# Reading the interface of a ThiS minibinder, swap by swap

The starting design is a helical minibinder of 89 residues, modelled against the sulfur carrier protein ThiS from Actinomycetes.

Target sequence: MIELNGRPTPAADRTLEEALASLDLPPTGCAVAVNGEVVPRSEHAVHRLRDGDVVEVVTAVQGG

Starting design: SEAGRRRRAHRIMRIIWKLKALKVLLETEYPGDPDADAFIDLIDDAIDAYEALLKDAGKEQDVIDAIKKLDRESKKVGYLGQLMKQVLA

The two are predicted to dock like this:
């Protein structure tokens, strides 16, 4: 169980990329911090989440 | 209570972390944009205020002031206003 933007989310042992996709968050145009450290987008596919991780996501504004 | 203090500290840390993420988003998605660059300075001020609040509960007014300024300035630029909604939600 991780906390994603304040919500308990069953994404421990998944990659950050998988967790974002399962919540319909865009795979591009976002910035993500895990436990206070920003994880670059190039690392999302290999960054594995652990139980108790706190994830904050901010997304770019689409076309307006 | 100790549990209440922990929940408050957790909320404050999450806001700091979301502001740090927003700063990186601006640097990555809006490089060289003078509105984004100016807003990053205000984000840094807000992060400093929140970090001070973690150390001293008497710093709440400084945080209120910093967030009001971020919100006011974000409304002058459409995409910044949209981004600030994510931080304040």
């Amino acid at each position: 169980m991780i906390e994603l933007n304040g919500r308990p989310t069953p994404a421990a042992d998944r990659t950050l990329e998988e967790a974002l996709a399962s919540l319909d968050l865009p795979p591009t145009g976002c910035a993500v911090a895990v436990n206070g450290e920003v994880v670059p987008r190039s690392e999302h596919a290999v960054h594995r989440l652990r139980d108790g991780d706190v994830v904050e996501v901010v997304t770019a504004v689409q076309g307006g | 209570s100790e549990a209440g203090r922990r929940r408050r500290a957790h909320r404050i840390m999450r806001i700091i972390w979301k502001l740090k993420a927003l700063k990186v988003l601006l640097e990555t998605e809006y490089p060289g944009d003078p509105d984004a660059d100016a807003f990053i300075d205000l984000i840094d001020d807000a992060i400093d205020a929140y970090e001070a609040l973690l150390k001293d509960a008497g710093k709440e007014q400084d945080v209120i002031d910093a967030i009001k300024k971020l919100d006011r300035e974000s409304k002058k630029v459409g995409y910044l206003g949209q981004l600030m909604k994510q931080v304040l939600a």

The binder lays helix 1 across the target's strands. At one end, its His10, Arg14 and Lys18 meet target Glu3, Asn5 and Glu56. Farther along, its Trp17, Ala21, Leu22, Val24 and Leu25 cover a largely nonpolar surface. Helix 4 adds Gln82, Leu83 and Gln86 around target Val58, Thr59 and Val61.

Every structure and binding outcome here is computed, not measured. Each candidate is compared with the parent sequence, the best design up to that point.

## Arg14→Ile + Glu29→Asp + Gln86→Asn

With these swaps, is the binder predicted to hold the target any differently?

Result: Yes, it loses much of its hold.

No reliable pose emerges. Isoleucine cannot reproduce Arg14's salt bridges to target Glu3 and Glu56. The other swaps shorten side chains that reached target Gly29 and Thr59, so any of the three could contribute.

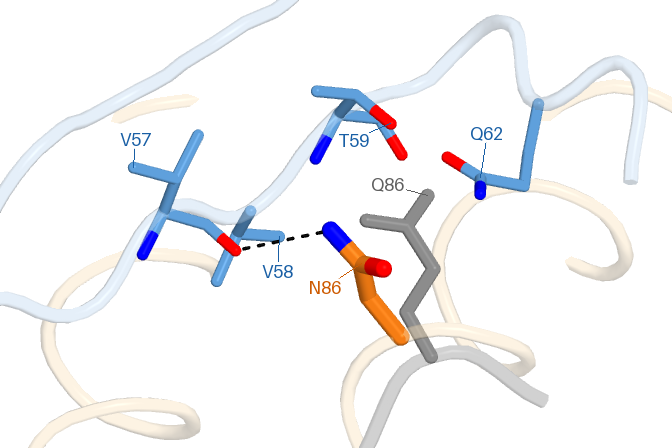
Gln86→Asn beside target Val58, Thr59 and Gln62, with the old side chain gray, the new one orange and target residues blue. Here and below, any dashes link polar atoms that lie close in one sampled model; the text goes by what most predictions agree on, which may be fewer bonds.

## Arg14→Gln + Lys20→Gly + Leu25→Tyr

Might this candidate be expected to bind more poorly?

Result: Yes, far poorer binding is expected.

The model cannot place it with confidence. Arg14 loses its charge, glycine may loosen helix 1, and a bulky ring replaces Leu25, which nestled against target Cys30, Ala31, Val58, Thr59 and Ala60. These effects cannot be separated.

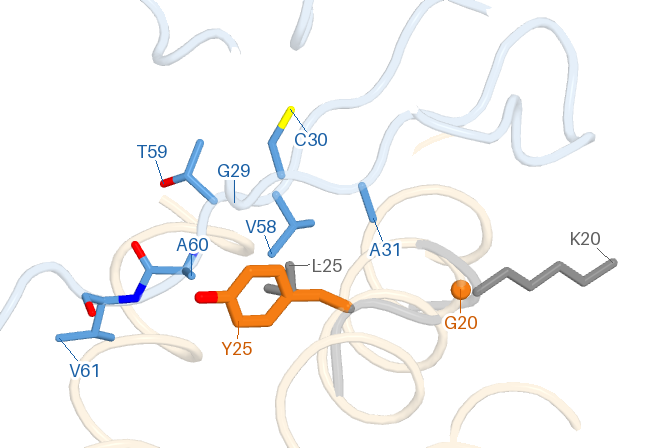
Leu25→Tyr and Lys20→Gly laid onto the parent's pose, near target Cys30, Ala31, Val58 and Ala60.

## Ala21→Ser + Tyr79→Asp + Gln82→Asn

Does this combination improve predicted binding?

Result: No, it is a large regression.

Its docking is uncertain. Serine puts a hydroxyl where Ala21 met target Ala31, while the helix 4 swaps leave shorter polar groups near target Val61. Both regions plausibly prefer nonpolar contact.

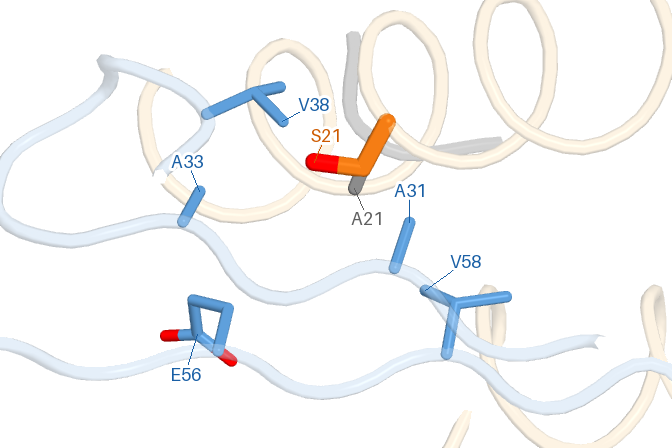
Ala21→Ser with target Ala31, Ala33, Val38 and Val58.

## Leu22→Phe

Does Leu22→Phe give better predicted affinity than the parent sequence has?

Result: No, poorer affinity.

Leucine rested against target Val58, which phenylalanine only grazes. Binder Leu25 picks up target Gly29, but Lys18 loses its hydrogen bond to target Asn5. The rigid ring seems to fit less well than branched leucine.

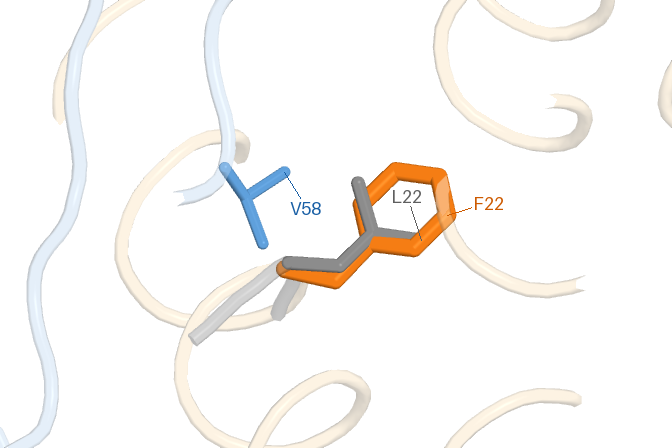
Leu22→Phe beside target Val58.

## Leu25→Lys

Does lysine here change the binder's modelled grip?

Result: Yes, the grip is far weaker.

This swap alone leaves no dependable pose. Leu25 sat in a mostly nonpolar patch around target Ala31, Val58 and Ala60, where burying a charge is probably costly.

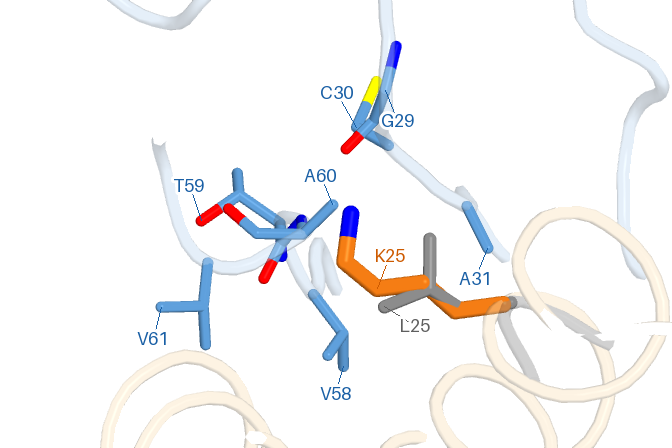
Leu25→Lys laid onto the parent's pose, among target Cys30, Ala31, Val58, Thr59 and Ala60.

## Val24→Phe

Should we expect poorer binding from Val24→Phe?

Result: Yes, it should bind less well.

Valine touched both Ala31 and Val38 on the target, while phenylalanine keeps only Val38. Binder Leu83 also loses target Val61, suggesting that the larger ring shifts how the binder sits.

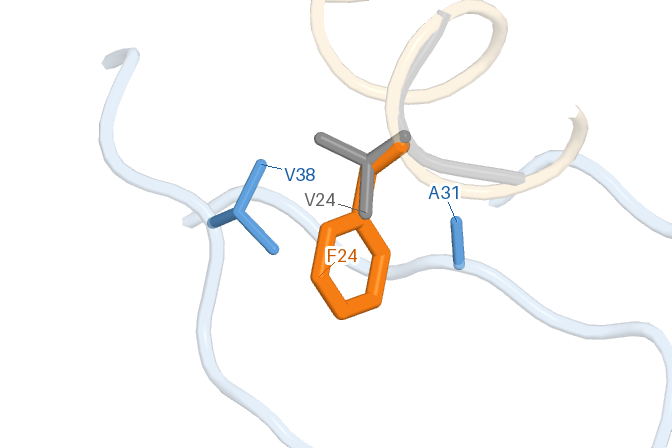
Val24→Phe with target Ala31 and Val38.

## Ala21→Glu + Leu25→Tyr + Tyr79→Ile

Is this trio a predicted improvement?

Result: No, it is a major step back.

No convincing complex forms in the model. Binder positions 21 and 25 both faced target Ala31, and adding charge and bulk there probably disrupts a close fit. The part played by Ile79 is unknown.

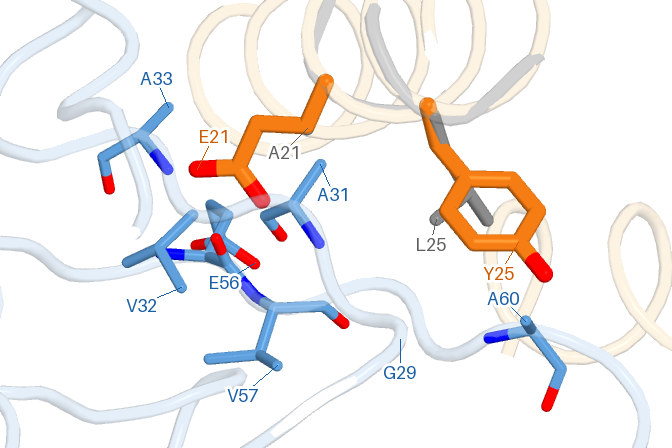
Leu25→Tyr and Ala21→Glu laid onto the parent's pose, near target Ala31, Val32, Glu56 and Ala60.

## Trp17→Tyr

Is affinity predicted to rise with Trp17→Tyr?

Result: Yes, affinity is better.

Tyrosine keeps tryptophan's contacts with target Asn35, Gly36 and Val54 and adds Glu56. Binder Ala21 now reaches target Val58 too. The smaller ring may let the helix settle more snugly, and this candidate becomes the parent sequence.

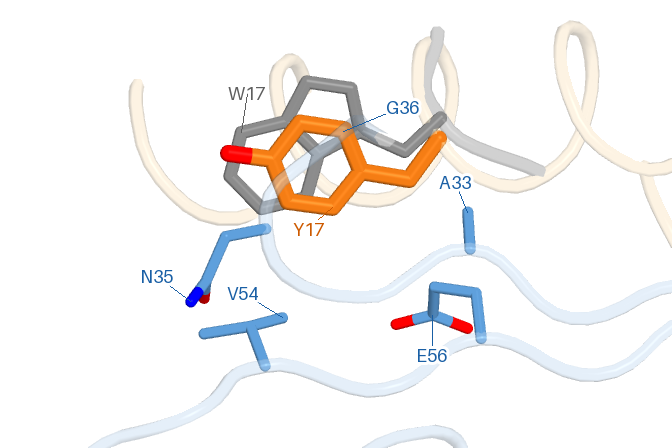
Trp17→Tyr among target Asn35, Gly36, Val54 and Glu56.

## Asp37→Ala + Ile43→Val + Tyr79→Phe

Do these swaps alter the predicted hold on the target?

Result: Yes, the binder holds on better.

Positions 37 and 43, on helix 2, have no lasting target contact before or after. Tyr79 only brushed target Val61 and Gln62, whereas Phe79 lies against Gly64. Binder Glu29 and Tyr30 gain contact with target Ala60, and Tyr30 hydrogen-bonds to the Val61 backbone.

Better engagement of the target's tail may explain the gain, though no single swap can take the credit. All three carry forward.

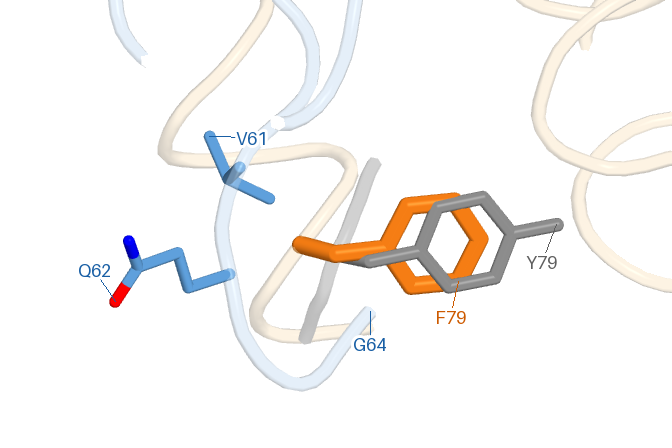
Tyr79→Phe near target Val61, Gln62 and Gly64.

## Asp41→Gly

Is Asp41→Gly likely to weaken binding in the model?

Result: No, binding should be similar.

Neither residue makes steady contact with the target from this spot on helix 2. With nothing gained, the parent sequence keeps Asp41.

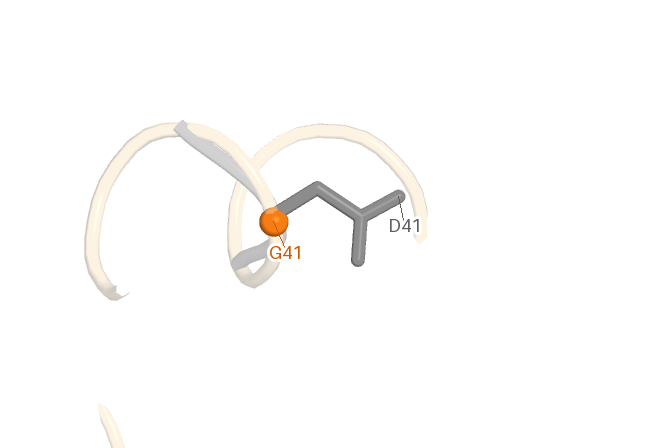
Asp41→Gly, with no target residue close enough to draw.

## Ala9→Arg + His10→Arg + Gln82→Arg

Do these arginines improve computed binding?

Result: No, they set it back.

Arg10 trades histidine's hydrogen bond and packing with target Glu3 for a salt bridge. Arg82 still touches target Val61, and Arg9 has no regular partner. Binder Arg14 gains target Gly6, and Lys18 bonds with target Asn5 and Glu56 in this model. The contacts do not explain the decline, though crowding positive charge onto helix 1 might.

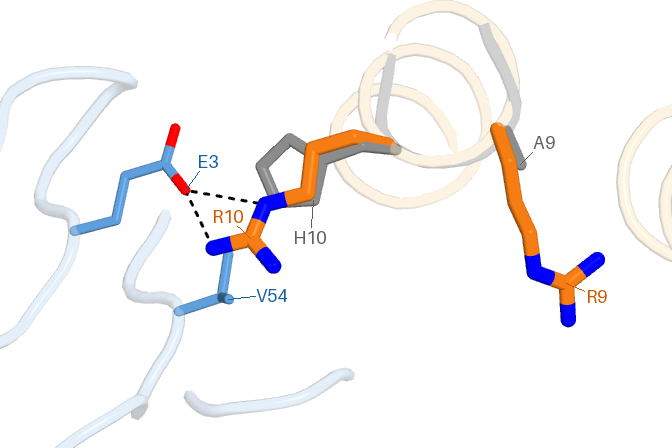
His10→Arg and Ala9→Arg near target Glu3 and Val54.

## Tyr17→Arg + Gln86→Glu

Does this pair beat the parent sequence on predicted affinity?

Result: No, affinity is far poorer.

The pose becomes unreliable. Arginine removes the ring that covered target Asn35, Gly36, Val54 and Glu56. Glutamate lacks the amide donor of Gln86, which hydrogen-bonded to target Thr59. Either loss could matter.

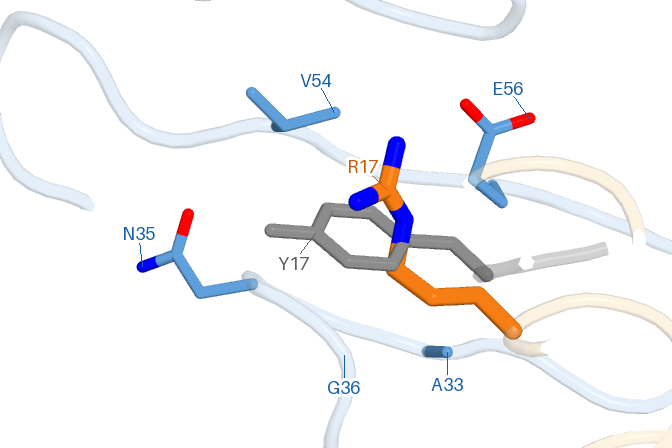
Tyr17→Arg with target Asn35, Gly36, Val54 and Glu56.

## Glu29→Asn + Tyr30→Asp + Leu83→Met

Does the modelled hold change with these replacements?

Result: Yes, it weakens.

Asp30 gives up tyrosine's packing with target Ala60 and Gly64 and its hydrogen bond to the Val61 backbone. Asn29 scarcely reaches target Ala60, and Met83 touches Ala60 instead of Val61. Binder Lys18 and Leu22 gain target Val58, while Val24 loses target Ala31. The thinner contact with the tail is a likely cause.

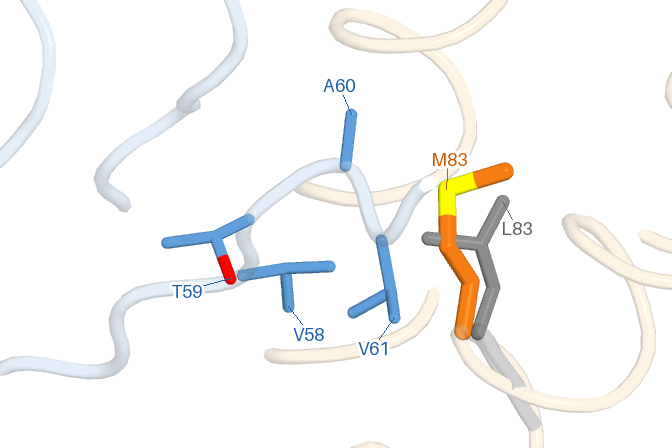
Leu83→Met near target Thr59, Ala60 and Val61.

## Val24→Glu + Leu25→Gln

Would we expect this pair to bind more poorly?

Result: Yes, much poorer binding is predicted.

The model finds no trustworthy placement. Both swaps put polar groups where the binder covered nonpolar target residues such as Ala31, Val38 and Val58. That echoes Leu25→Lys, although glutamine's own effect is not isolated.

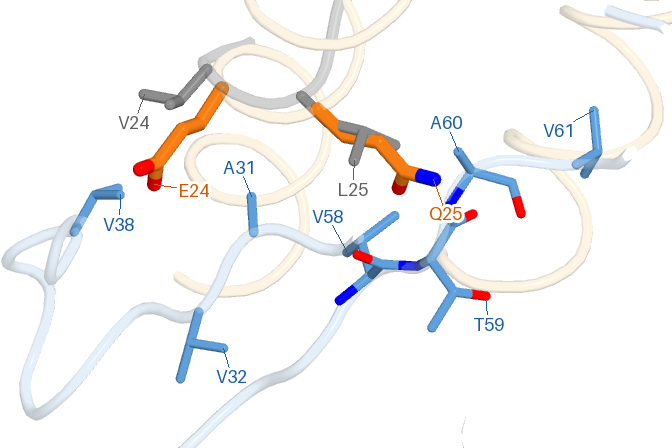
Leu25→Gln and Val24→Glu laid onto the parent's pose, near target Ala31, Val38, Val58 and Ala60.

## Ala21→Tyr + Glu29→Ala + Gln82→Tyr

Do these swaps amount to a predicted improvement?

Result: No, they bring a steep regression.

The binder's position is left in doubt. Ala21 fitted against target Ala31 and Val58, probably leaving little room for tyrosine. The other swaps alter residues that touched target Gly29, Ala60 and Val61, so the blame may be shared.

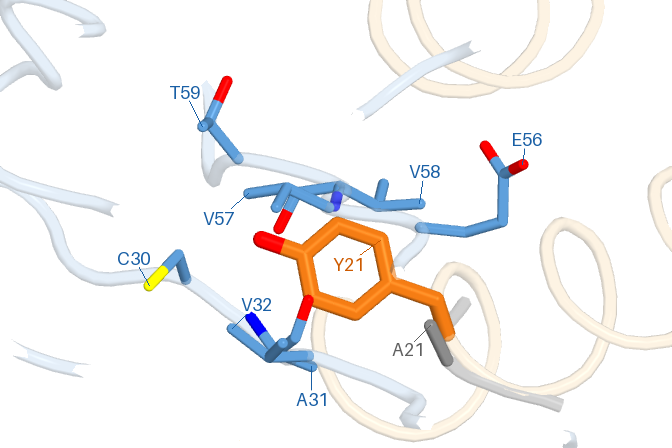
Ala21→Tyr laid onto the parent's pose, among target Ala31, Val32, Glu56 and Val58.

## Ile12→Ala + Asp33→Asn

Is computed affinity better with this pair than with the parent sequence?

Result: Yes, it improves.

Position 12 stays out of contact. Asp33 had no steady partner, but Asn33 hydrogen-bonds to the backbone of target Gly64, the last residue of the chain. A neutral amide may suit that end better than an acid, though Ala12 could also contribute.

Binder Arg14 and Lys18 gain hydrogen bonds to target Asn5, while Ala21 loses target Val58 and Val24 loses target Ala31. Both swaps join the parent sequence.

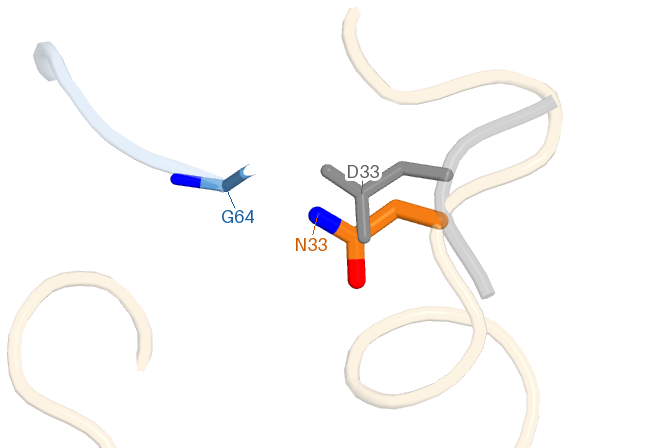
Asp33→Asn beside target Gly64.

## His10→Lys + Lys18→Gln

Is the binder predicted to hold on differently after these swaps?

Result: Yes, it holds far less well.

Lys10 forms a salt bridge with target Glu3, but binder Arg14 loses its own, along with its bond to the target Asn5 backbone. Gln18 hydrogen-bonds to target Glu56, yet gives up lysine's salt bridge there and its links to Asn5, Val57 and Val58. Small packing gains elsewhere apparently cannot offset the damage to this polar network.

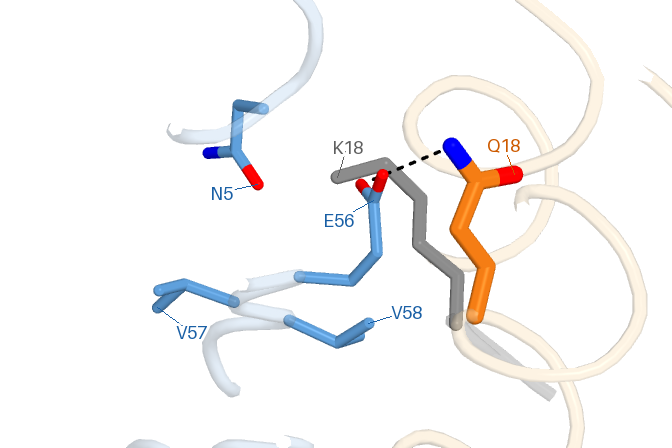
Lys18→Gln with target Asn5, Glu56, Val57 and Val58.

## The final design

The best design carries Ile12→Ala + Trp17→Tyr + Asp33→Asn + Asp37→Ala + Ile43→Val + Tyr79→Phe. It is predicted to bind far better than the starting design, with a confidently modelled interface.

Final sequence: SEAGRRRRAHRAMRIIYKLKALKVLLETEYPGNPDAAAFIDLVDDAIDAYEALLKDAGKEQDVIDAIKKLDRESKKVGFLGQLMKQVLA

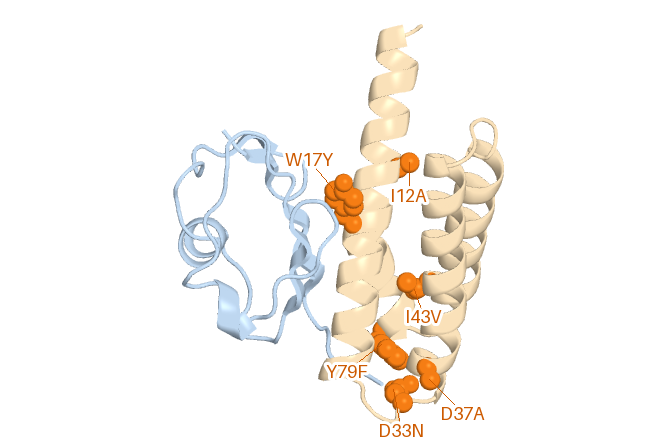
The final complex, with the target pale blue, the binder pale orange and side chains that differ from the start as orange spheres.

## What ThiS wants from a binder

The predictions favor a compact, nonpolar center on helix 1. Binder Leu25 covers the patch around target Ala31, Val58 and Ala60, supported by small Ala21 and aliphatic Leu22 and Val24. Position 17 suits an aromatic ring, with tyrosine preferred to tryptophan.

Facing target Glu3, Asn5 and Glu56, the models favor keeping binder Arg14 and Lys18 positive, with His10 alongside, though these were only changed in combination.

Along the target's tail, the favored design uses binder Tyr30 and Phe79 for packing, Gln82 and Leu83 against target Val61, and the amides of Asn33 and Gln86 for hydrogen bonds to target Gly64 and Thr59. This evidence also comes from grouped swaps.

The predictions argue against charge at binder position 25 and phenylalanine at 22 or 24. More tentatively, they discourage polar or bulky residues at 21 and 25, and trading His10 for a longer positive side chain.